The target is the proteic killer suppression protein from Chitinophagaceae.

Target sequence: MEIVFKNQELEDIFRTGKETGKPRYGQVIVKAFVKTVIILKRAPNTMLLTKLRSLHFEALKHDLKGYHSVRVNDQYRLVFKVVKKGLKVRIMVETIEIYSLEDYH

Starting nanobody binder, numbered sequentially along the chain: EVQLLESGGGLVQPGGSLRLSCAASGFTVSSYNMSWVRQAPGKGPEWVSGIFRGSNLPYYAASVKGRFTISRDNSKNTLYLQMNSLRAEDTAVYYCARRRSLREEGDYDPRGQGTLVTVSS

In silico complex, binder last:
Amino acid sequence: MEIVFKNQELEDIFRTGKETGKPRYGQVIVKAFVKTVIILKRAPNTMLLTKLRSLHFEALKHDLKGYHSVRVNDQYRLVFKVVKKGLKVRIMVETIEIYSLEDYH
Amino acid sequence: EVQLLESGGGLVQPGGSLRLSCAASGFTVSSYNMSWVRQAPGKGPEWVSGIFRGSNLPYYAASVKGRFTISRDNSKNTLYLQMNSLRAEDTAVYYCARRRSLREEGDYDPRGQGTLVTVSS
Repeated sequence: MEIVFKNQELEDIFRTGKETGKPRYGQVIVKAFVKTVIILKRAPNTMLLTKLRSLHFEALKHDLKGYHSVRVNDQYRLVFKVVKKGLKVRIMVETIEIYSLEDYH
Repeated sequence: EVQLLESGGGLVQPGGSLRLSCAASGFTVSSYNMSWVRQAPGKGPEWVSGIFRGSNLPYYAASVKGRFTISRDNSKNTLYLQMNSLRAEDTAVYYCARRRSLREEGDYDPRGQGTLVTVSS
């Protein structure tokens, strides 16, 4: 799937593999985040994500209605939107818009 | 100790505007998902607007979208809510809050004392 970052800090972390400035997450979480984004990038659609039970792909509720999350590790989840685009030949392409990396607990 | 101090409430006519402020101490507002929550007399809390930590990406309840604007001034450690085109149903005590975690969606702690907004002709 196409990945679009709405969060510049997370885009920089994904491109470089490290945090800039004062560390917020630490190296373990950064590595897990990068791996998780790569999984999303390689997945053909969100239907595959529902079959990857370790991801815990979920629709969010309340103030985050319209957002989804996947597990990064036991502590963090990646928060994103799924945007559907029409392409030539009636193919719908799903785009993952990444918004935040959240402490789950 | 974490403290939140809401201000800027008052009496305003329908169609009017107010800007609410939330001065934070004991934490950095940009490090947390911040929200505005309101409580009308005799009703439960209603989420109004939020802003994602580490960014300026705002999001809104449908009832206020296009009328309200949440913002953050990191140099003053302060959250704002610009309220335009106010309606009688916007009458409430307004609180700013941190979201505790993703697991407790809709849970907000701590809250300040709030600031009263009254929209009346």

Nothing here is measured; all structures and outcomes are computed predictions.

Round 1 gives the binder tyrosine in place of Phe52 (CDR2), arginine in place of Leu102 and glycine in place of Arg103 (both CDR3). Phe52 rests on target Leu64, Tyr67 and Tyr99; Leu102 sits among target Leu60, Arg77, Val79, Glu102 and Tyr104; Arg103 pairs backbones with that Tyr104. The variant shows far poorer predicted binding than the start. No reliable pose emerges, and the three effects cannot be separated.

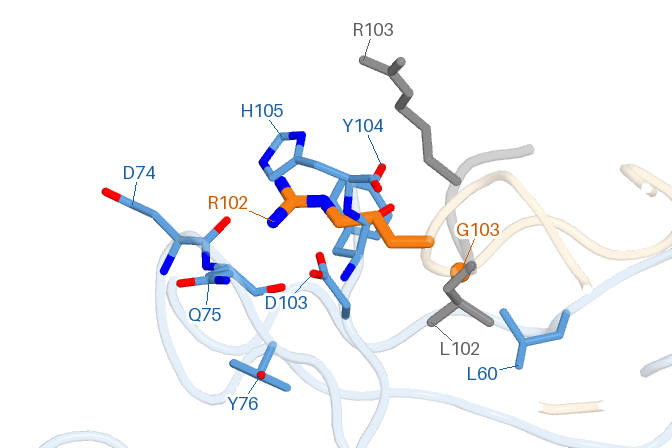
Arg102 and Gly103 are overlaid on the earlier pose near target Leu60 and Tyr104, with old side chains gray, new ones orange and target residues blue. These views use one predicted model apiece and draw its polar contacts as dashes; the discussion ignores those that don't recur across predictions.

Round 2 puts methionine in place of CDR3 Arg99, which forms a salt bridge with target Glu102. This greatly weakens predicted affinity. The pose is again uncertain, but leaving that acid without a positive partner is a plausible cause.

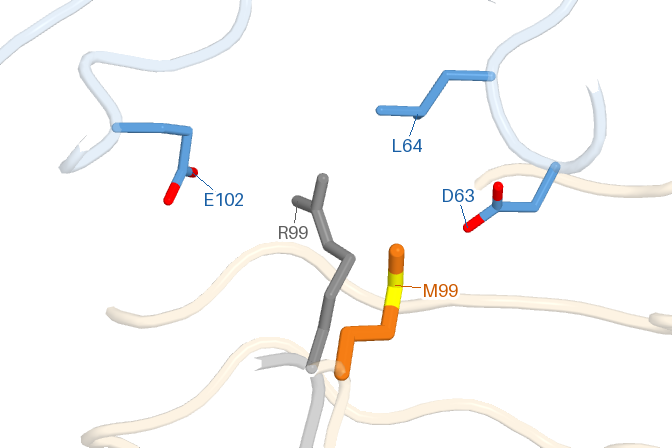
Methionine in place of Arg99, with target Asp63, Leu64 and Glu102.

Round 3 tests valine in place of CDR2 Leu57, which lies against target Lys6 and Tyr99. Interaction is predicted to be favoured, making this variant the current lead. Valine keeps only the Tyr99 contact, while nearby hydrogen bonds rearrange and binder Phe52 reaches target Ser100. The shorter side chain may let the loop settle differently.

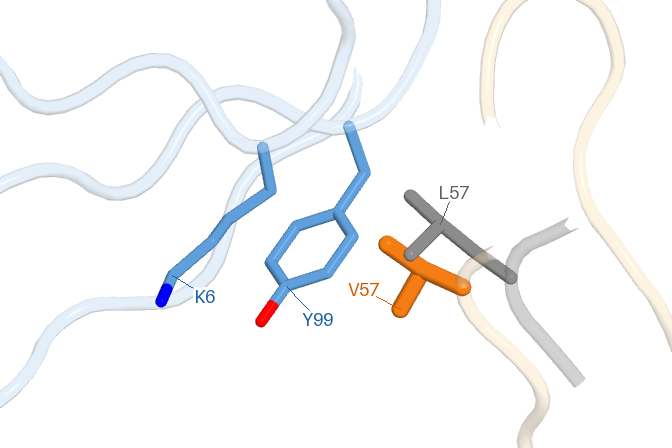
Valine in place of Leu57, with target Lys6 and Tyr99.

Round 4 combines asparagine in place of Ser31, arginine in place of Asn33 and lysine in place of Arg100. In CDR1, Ser31 hydrogen-bonds through its backbone to target Arg24, and Asn33 bonds to target Glu102; CDR3 Arg100 has no stable partner. Modelled binding surpasses that of the current lead, and all three are kept. Asn31 hydrogen-bonds to target Arg24, Lys100 grazes target Asp103, and Arg33 forms salt bridges with target Asp63 and Glu102. Pairing with both acids probably helps, although no substitution is isolated.

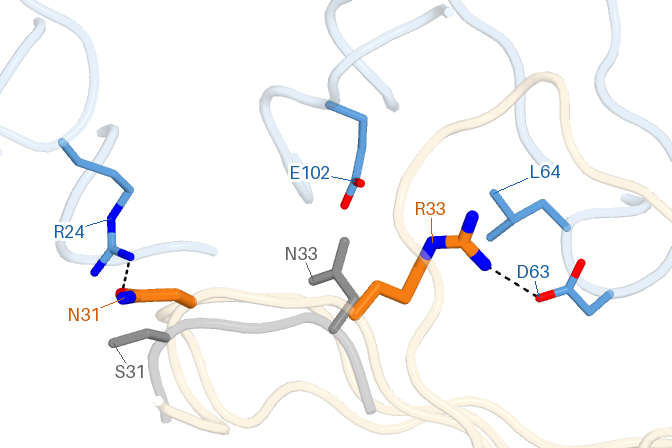
The binder's new Arg33 and Asn31, with target Arg24, Asp63 and Glu102.

Round 5 puts arginine in place of CDR1 Ser35 and aspartate in place of CDR2 Gly54, which skim target Asp63 and Arg24 respectively. Introducing the pair lowers predicted affinity. Asp54 brushes target Asn7, and Arg35 gains a salt bridge to target Asp63 as binder Arg99 loses its own, suggesting competition for one acid.

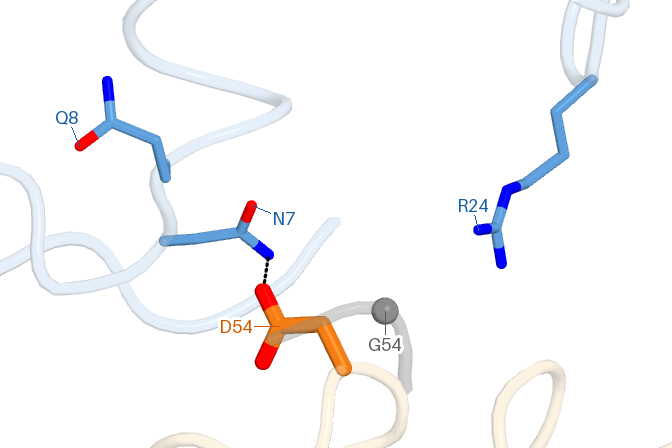
Aspartate in place of Gly54, with target Asn7, Gln8 and Arg24.

Round 6 brings methionine in place of Asn31, glutamine in place of Arg33 and arginine in place of CDR2 Tyr59. On the target, Asn31 engages Arg24, Arg33 bridges Asp63 and Glu102, and Tyr59 covers Asp63, Leu64 and Tyr67. The variant shows poorer computed binding. Met31 meets target Arg24 without a hydrogen bond, and Gln33 scarcely reaches the acids. A new salt bridge from Arg59 to target Asp63 apparently fails to compensate.

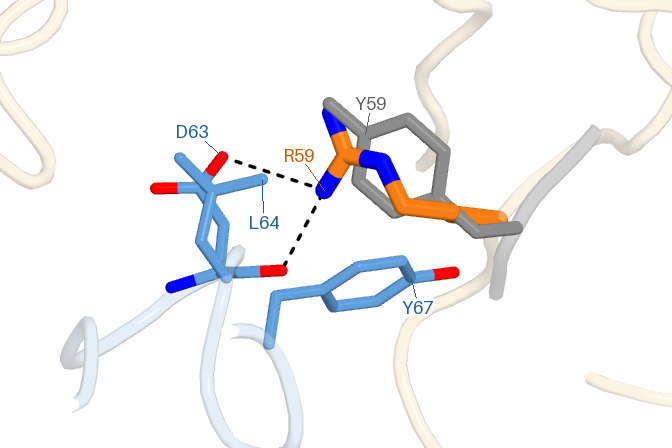
Arginine in place of Tyr59, with target Asp63, Leu64 and Tyr67.

Round 7 tests valine in place of CDR2 Ser55, which grazes target Asn7, and glutamine in place of Arg99, now paired with target Asp63. The combination weakens predicted affinity. Val55 leans on that asparagine, while Gln99 offers the acid only a neutral hydrogen bond. Either the lost charge or a nonpolar group beside an amide could be responsible.

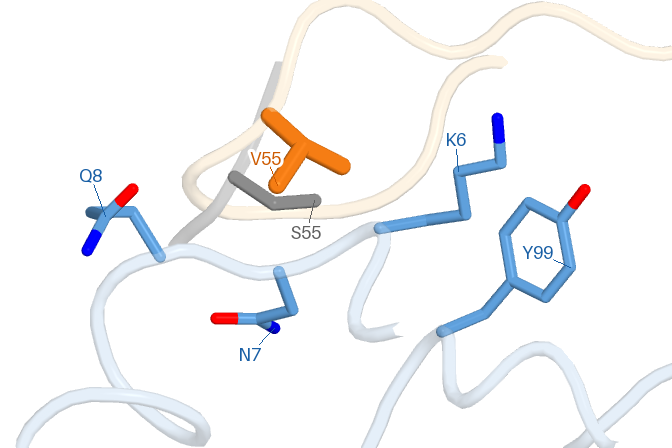
Valine in place of Ser55, with target Lys6, Asn7 and Gln8.

Round 8 puts asparagine in place of CDR1 Ser30 and proline in place of CDR2 Arg53. Both original residues lie near target Arg24, and Arg53 also touches target Glu102. Interaction is expected to be favoured, and the variant becomes the current lead. Asn30 stays peripheral, while Pro53 rests on target Ser100 and Glu102 and bonds through its backbone to target Asn7. Relief of repulsion between the two arginines likely contributes.

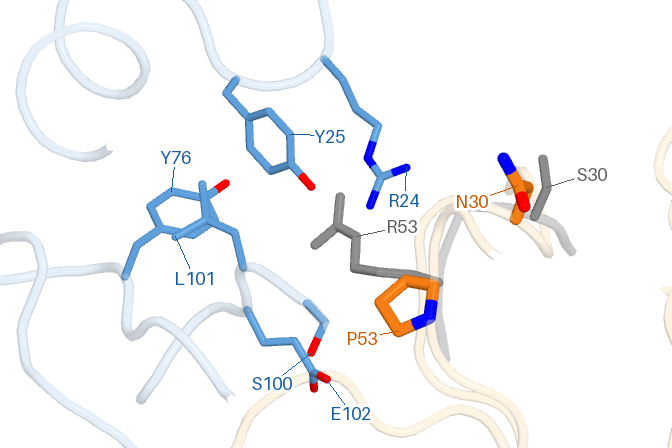
The binder's new Pro53 and Asn30, with target Arg24, Ser100 and Glu102.

Round 9 pairs valine in place of Ser55, now against target Asn7, with glutamine in place of CDR3 Glu105, which skims target His62. Predicted binding trails that of the current lead. Each new residue lies against its predecessor's partner, so the contacts explain little, but the recurrence of Val55 casts suspicion on it.

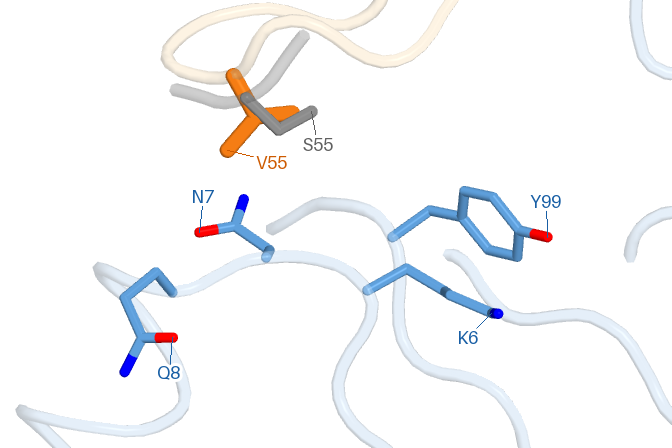
Valine in place of Ser55, with target Asn7, Gln8 and Tyr99.

Round 10 tests valine in place of Phe52, whose ring spans target Leu64, Tyr67 and Tyr99. Introducing it sharply lowers predicted affinity. Valine reaches only Tyr99 of these, while Arg33 loses its bridge to target Asp63 and Pro53 its bond to target Asn7. The ring seems both to cover a hydrophobic patch and to position its neighbours.

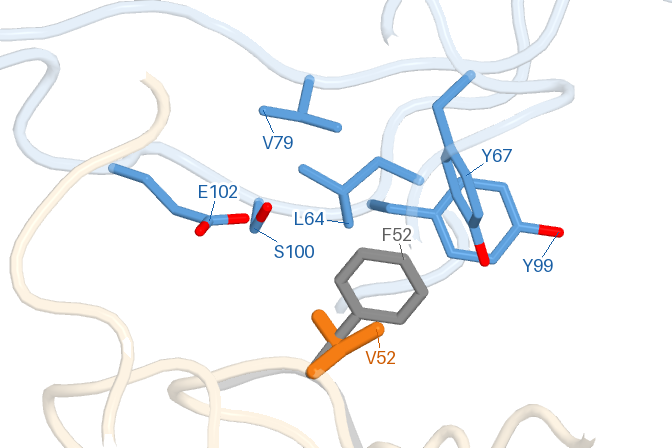
Valine in place of Phe52, with target Leu64, Tyr67 and Tyr99.

Round 11 puts lysine in place of Arg103, which pairs backbones with target Tyr104 and touches target His105. The variant shows essentially unchanged predicted binding and is not kept. Lys103 lies against target Tyr104 and preserves the backbone bond, which presumably tolerates either long, basic side chain.

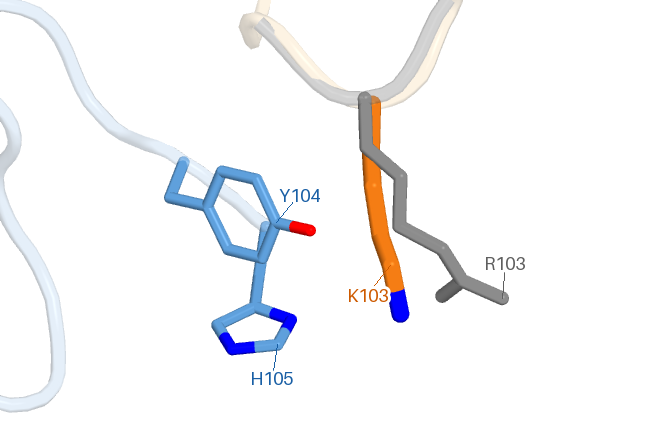
Lysine in place of Arg103, with target Tyr104 and His105.

Round 12 gives CDR3 phenylalanine in place of Ser101, which contacts target His105, and tryptophan in place of Glu104, whose backbone bonds to target His62. This leaves predicted affinity about as it is, and the current lead stands. Phe101 spreads over target Asp103, Tyr104 and His105, but Trp104 finds no lasting partner. Gain and loss may cancel.

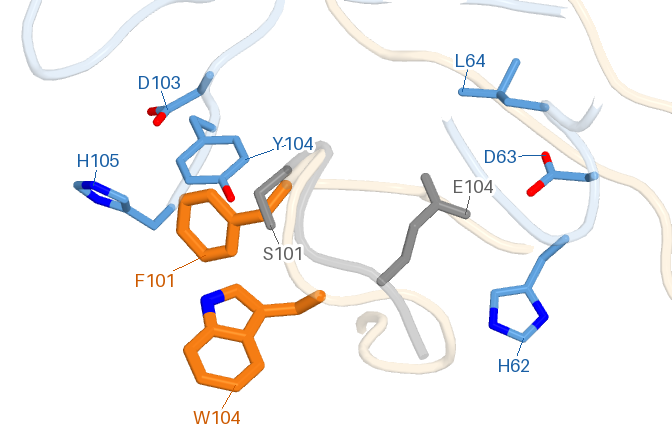
The binder's new Phe101 and Trp104, with target His62, Tyr104 and His105.

Round 13 gives CDR2 threonine in place of Gly54, which lightly brushes target Asn7, Glu9 and Arg24, and glycine in place of Pro58, which lacks a stable contact. Interaction is predicted to be favoured, and both substitutions enter the current lead. Thr54 hydrogen-bonds to target Asn7 and fits against the other two residues. Gly58 remains off the target but might relax the loop.

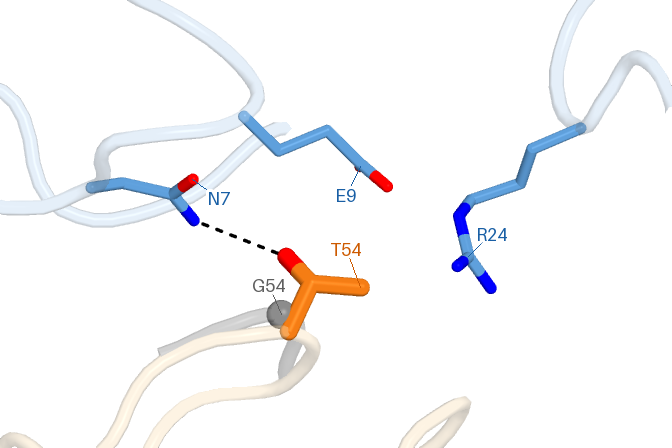
Threonine in place of Gly54, with target Asn7, Glu9 and Arg24.

Round 14 tests isoleucine in place of Arg99, still bridged to target Asp63, and serine in place of CDR3 Asp107, which has no steady partner. Modelled binding resembles that of the current lead, which is retained. Neither new residue engages the target, and Arg33 also loses its bridge to that acid. Binder Tyr108 hydrogen-bonds to it instead, perhaps compensating.

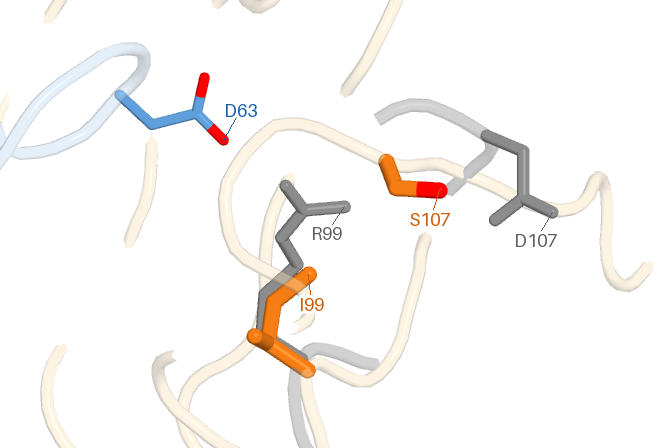
The binder's new Ile99 and Ser107, with target Asp63.

Round 15 puts tryptophan in place of Val57, beside target Lys6 and Tyr99, and histidine in place of Leu102, lodged among target Arg77, Val79, Glu102 and Tyr104. Introducing them lowers expected affinity. Trp57 keeps both partners, whereas His102 meets target Leu60, Ser69 and Arg77, and CDR3 loses hydrogen bonds to the target's last three residues. The polar ring may draw the loop out of register.

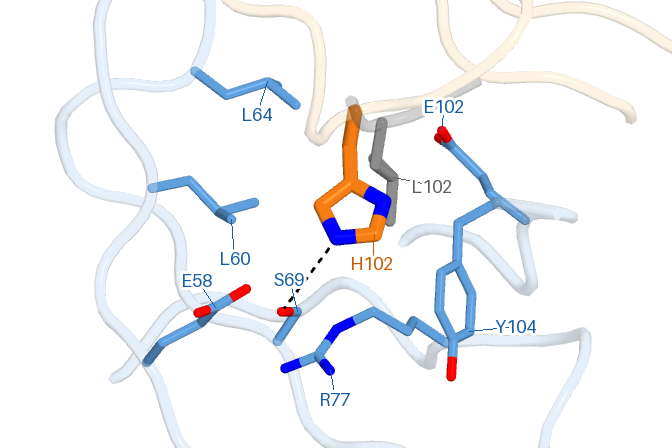
Histidine in place of Leu102, with target Leu60, Ser69 and Arg77.

Round 16 combines glycine in place of Thr54, arginine in place of Lys100 and aspartate in place of Glu104. Thr54 contacts target Asn7, Glu9 and Arg24, Lys100 grazes target Asp103, and Glu104 is now unengaged. Predicted affinity stays roughly level, so the current lead remains. Gly54 makes only glancing contacts and the other positions stay peripheral, which cautions against crediting threonine alone for round 13.

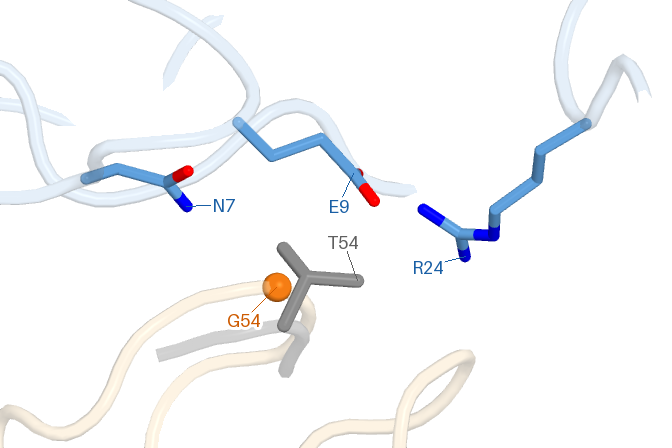
Glycine in place of Thr54, with target Asn7, Glu9 and Arg24.

Round 17 tests methionine in place of Ser55, against target Asn7, and tryptophan in place of Leu102, in the hollow by target Arg77 and Val79. Interaction is predicted to be strongly disfavoured. Met55 adds target Lys6 and Tyr99, and Trp102 trades target Val79 for Leu60 and Leu64, but hydrogen bonds to target Asn7, Asp103 and His105 disappear. The extra bulk probably displaces both loops.

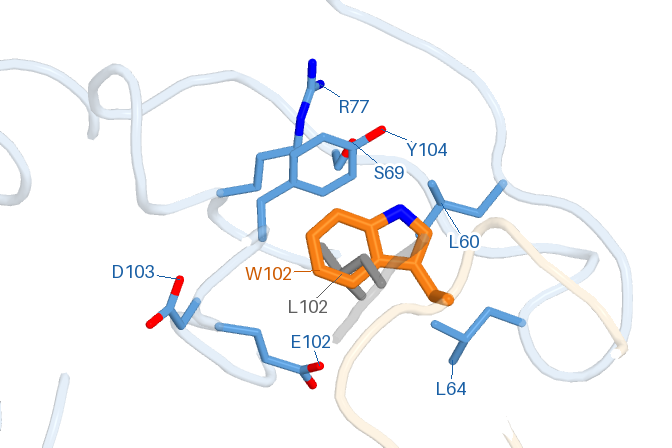
Tryptophan in place of Leu102, with target Leu60, Leu64, Arg77 and Tyr104.

The best design overall is the round 13 variant, which also carries the substitutions of rounds 3, 4 and 8. Its interface is confidently modelled, and its predicted binding is far better than that of the start.

Final sequence: EVQLLESGGGLVQPGGSLRLSCAASGFTVNNYRMSWVRQAPGKGPEWVSGIFPTSNVGYYAASVKGRFTISRDNSKNTLYLQMNSLRAEDTAVYYCARRKSLREEGDYDPRGQGTLVTVSS

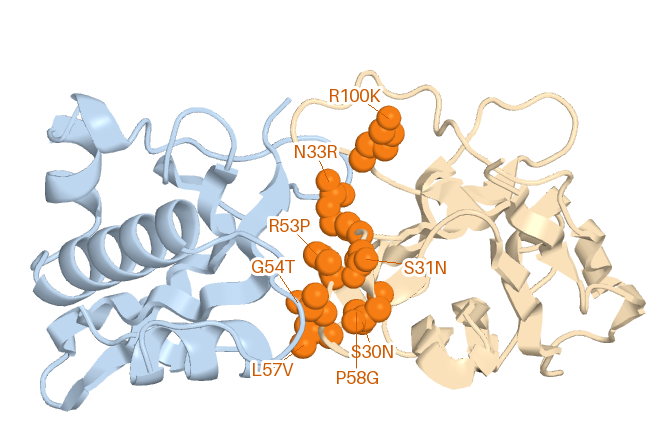
The final complex, with the target pale blue, the binder pale orange and side chains that differ from the start as orange spheres.

The predictions favour a binder with phenylalanine at 52 over target Leu64, Tyr67 and Tyr99, flanked by a compact valine at 57 and tyrosine at 59. They also favour leucine at 102, with the surrounding CDR3 hydrogen-bonded to the target's terminal backbone. Target Asp63 and Glu102 appear to call for positive charge, supplied by arginines at 33 and 99, although the latter can be replaced in one combination. Near target Asn7 and Arg24, the preferred designs carry modest, uncharged residues: Asn31, Pro53, Ser55 and threonine or glycine at 54.

The predictions argue against shrinking binder position 52, leaving the target's two acids unpaired, or placing positive charge beside target Arg24. Bulky or polar residues at 102 and hydrophobic ones at 55 also look unfavourable, though each is tested only alongside other substitutions.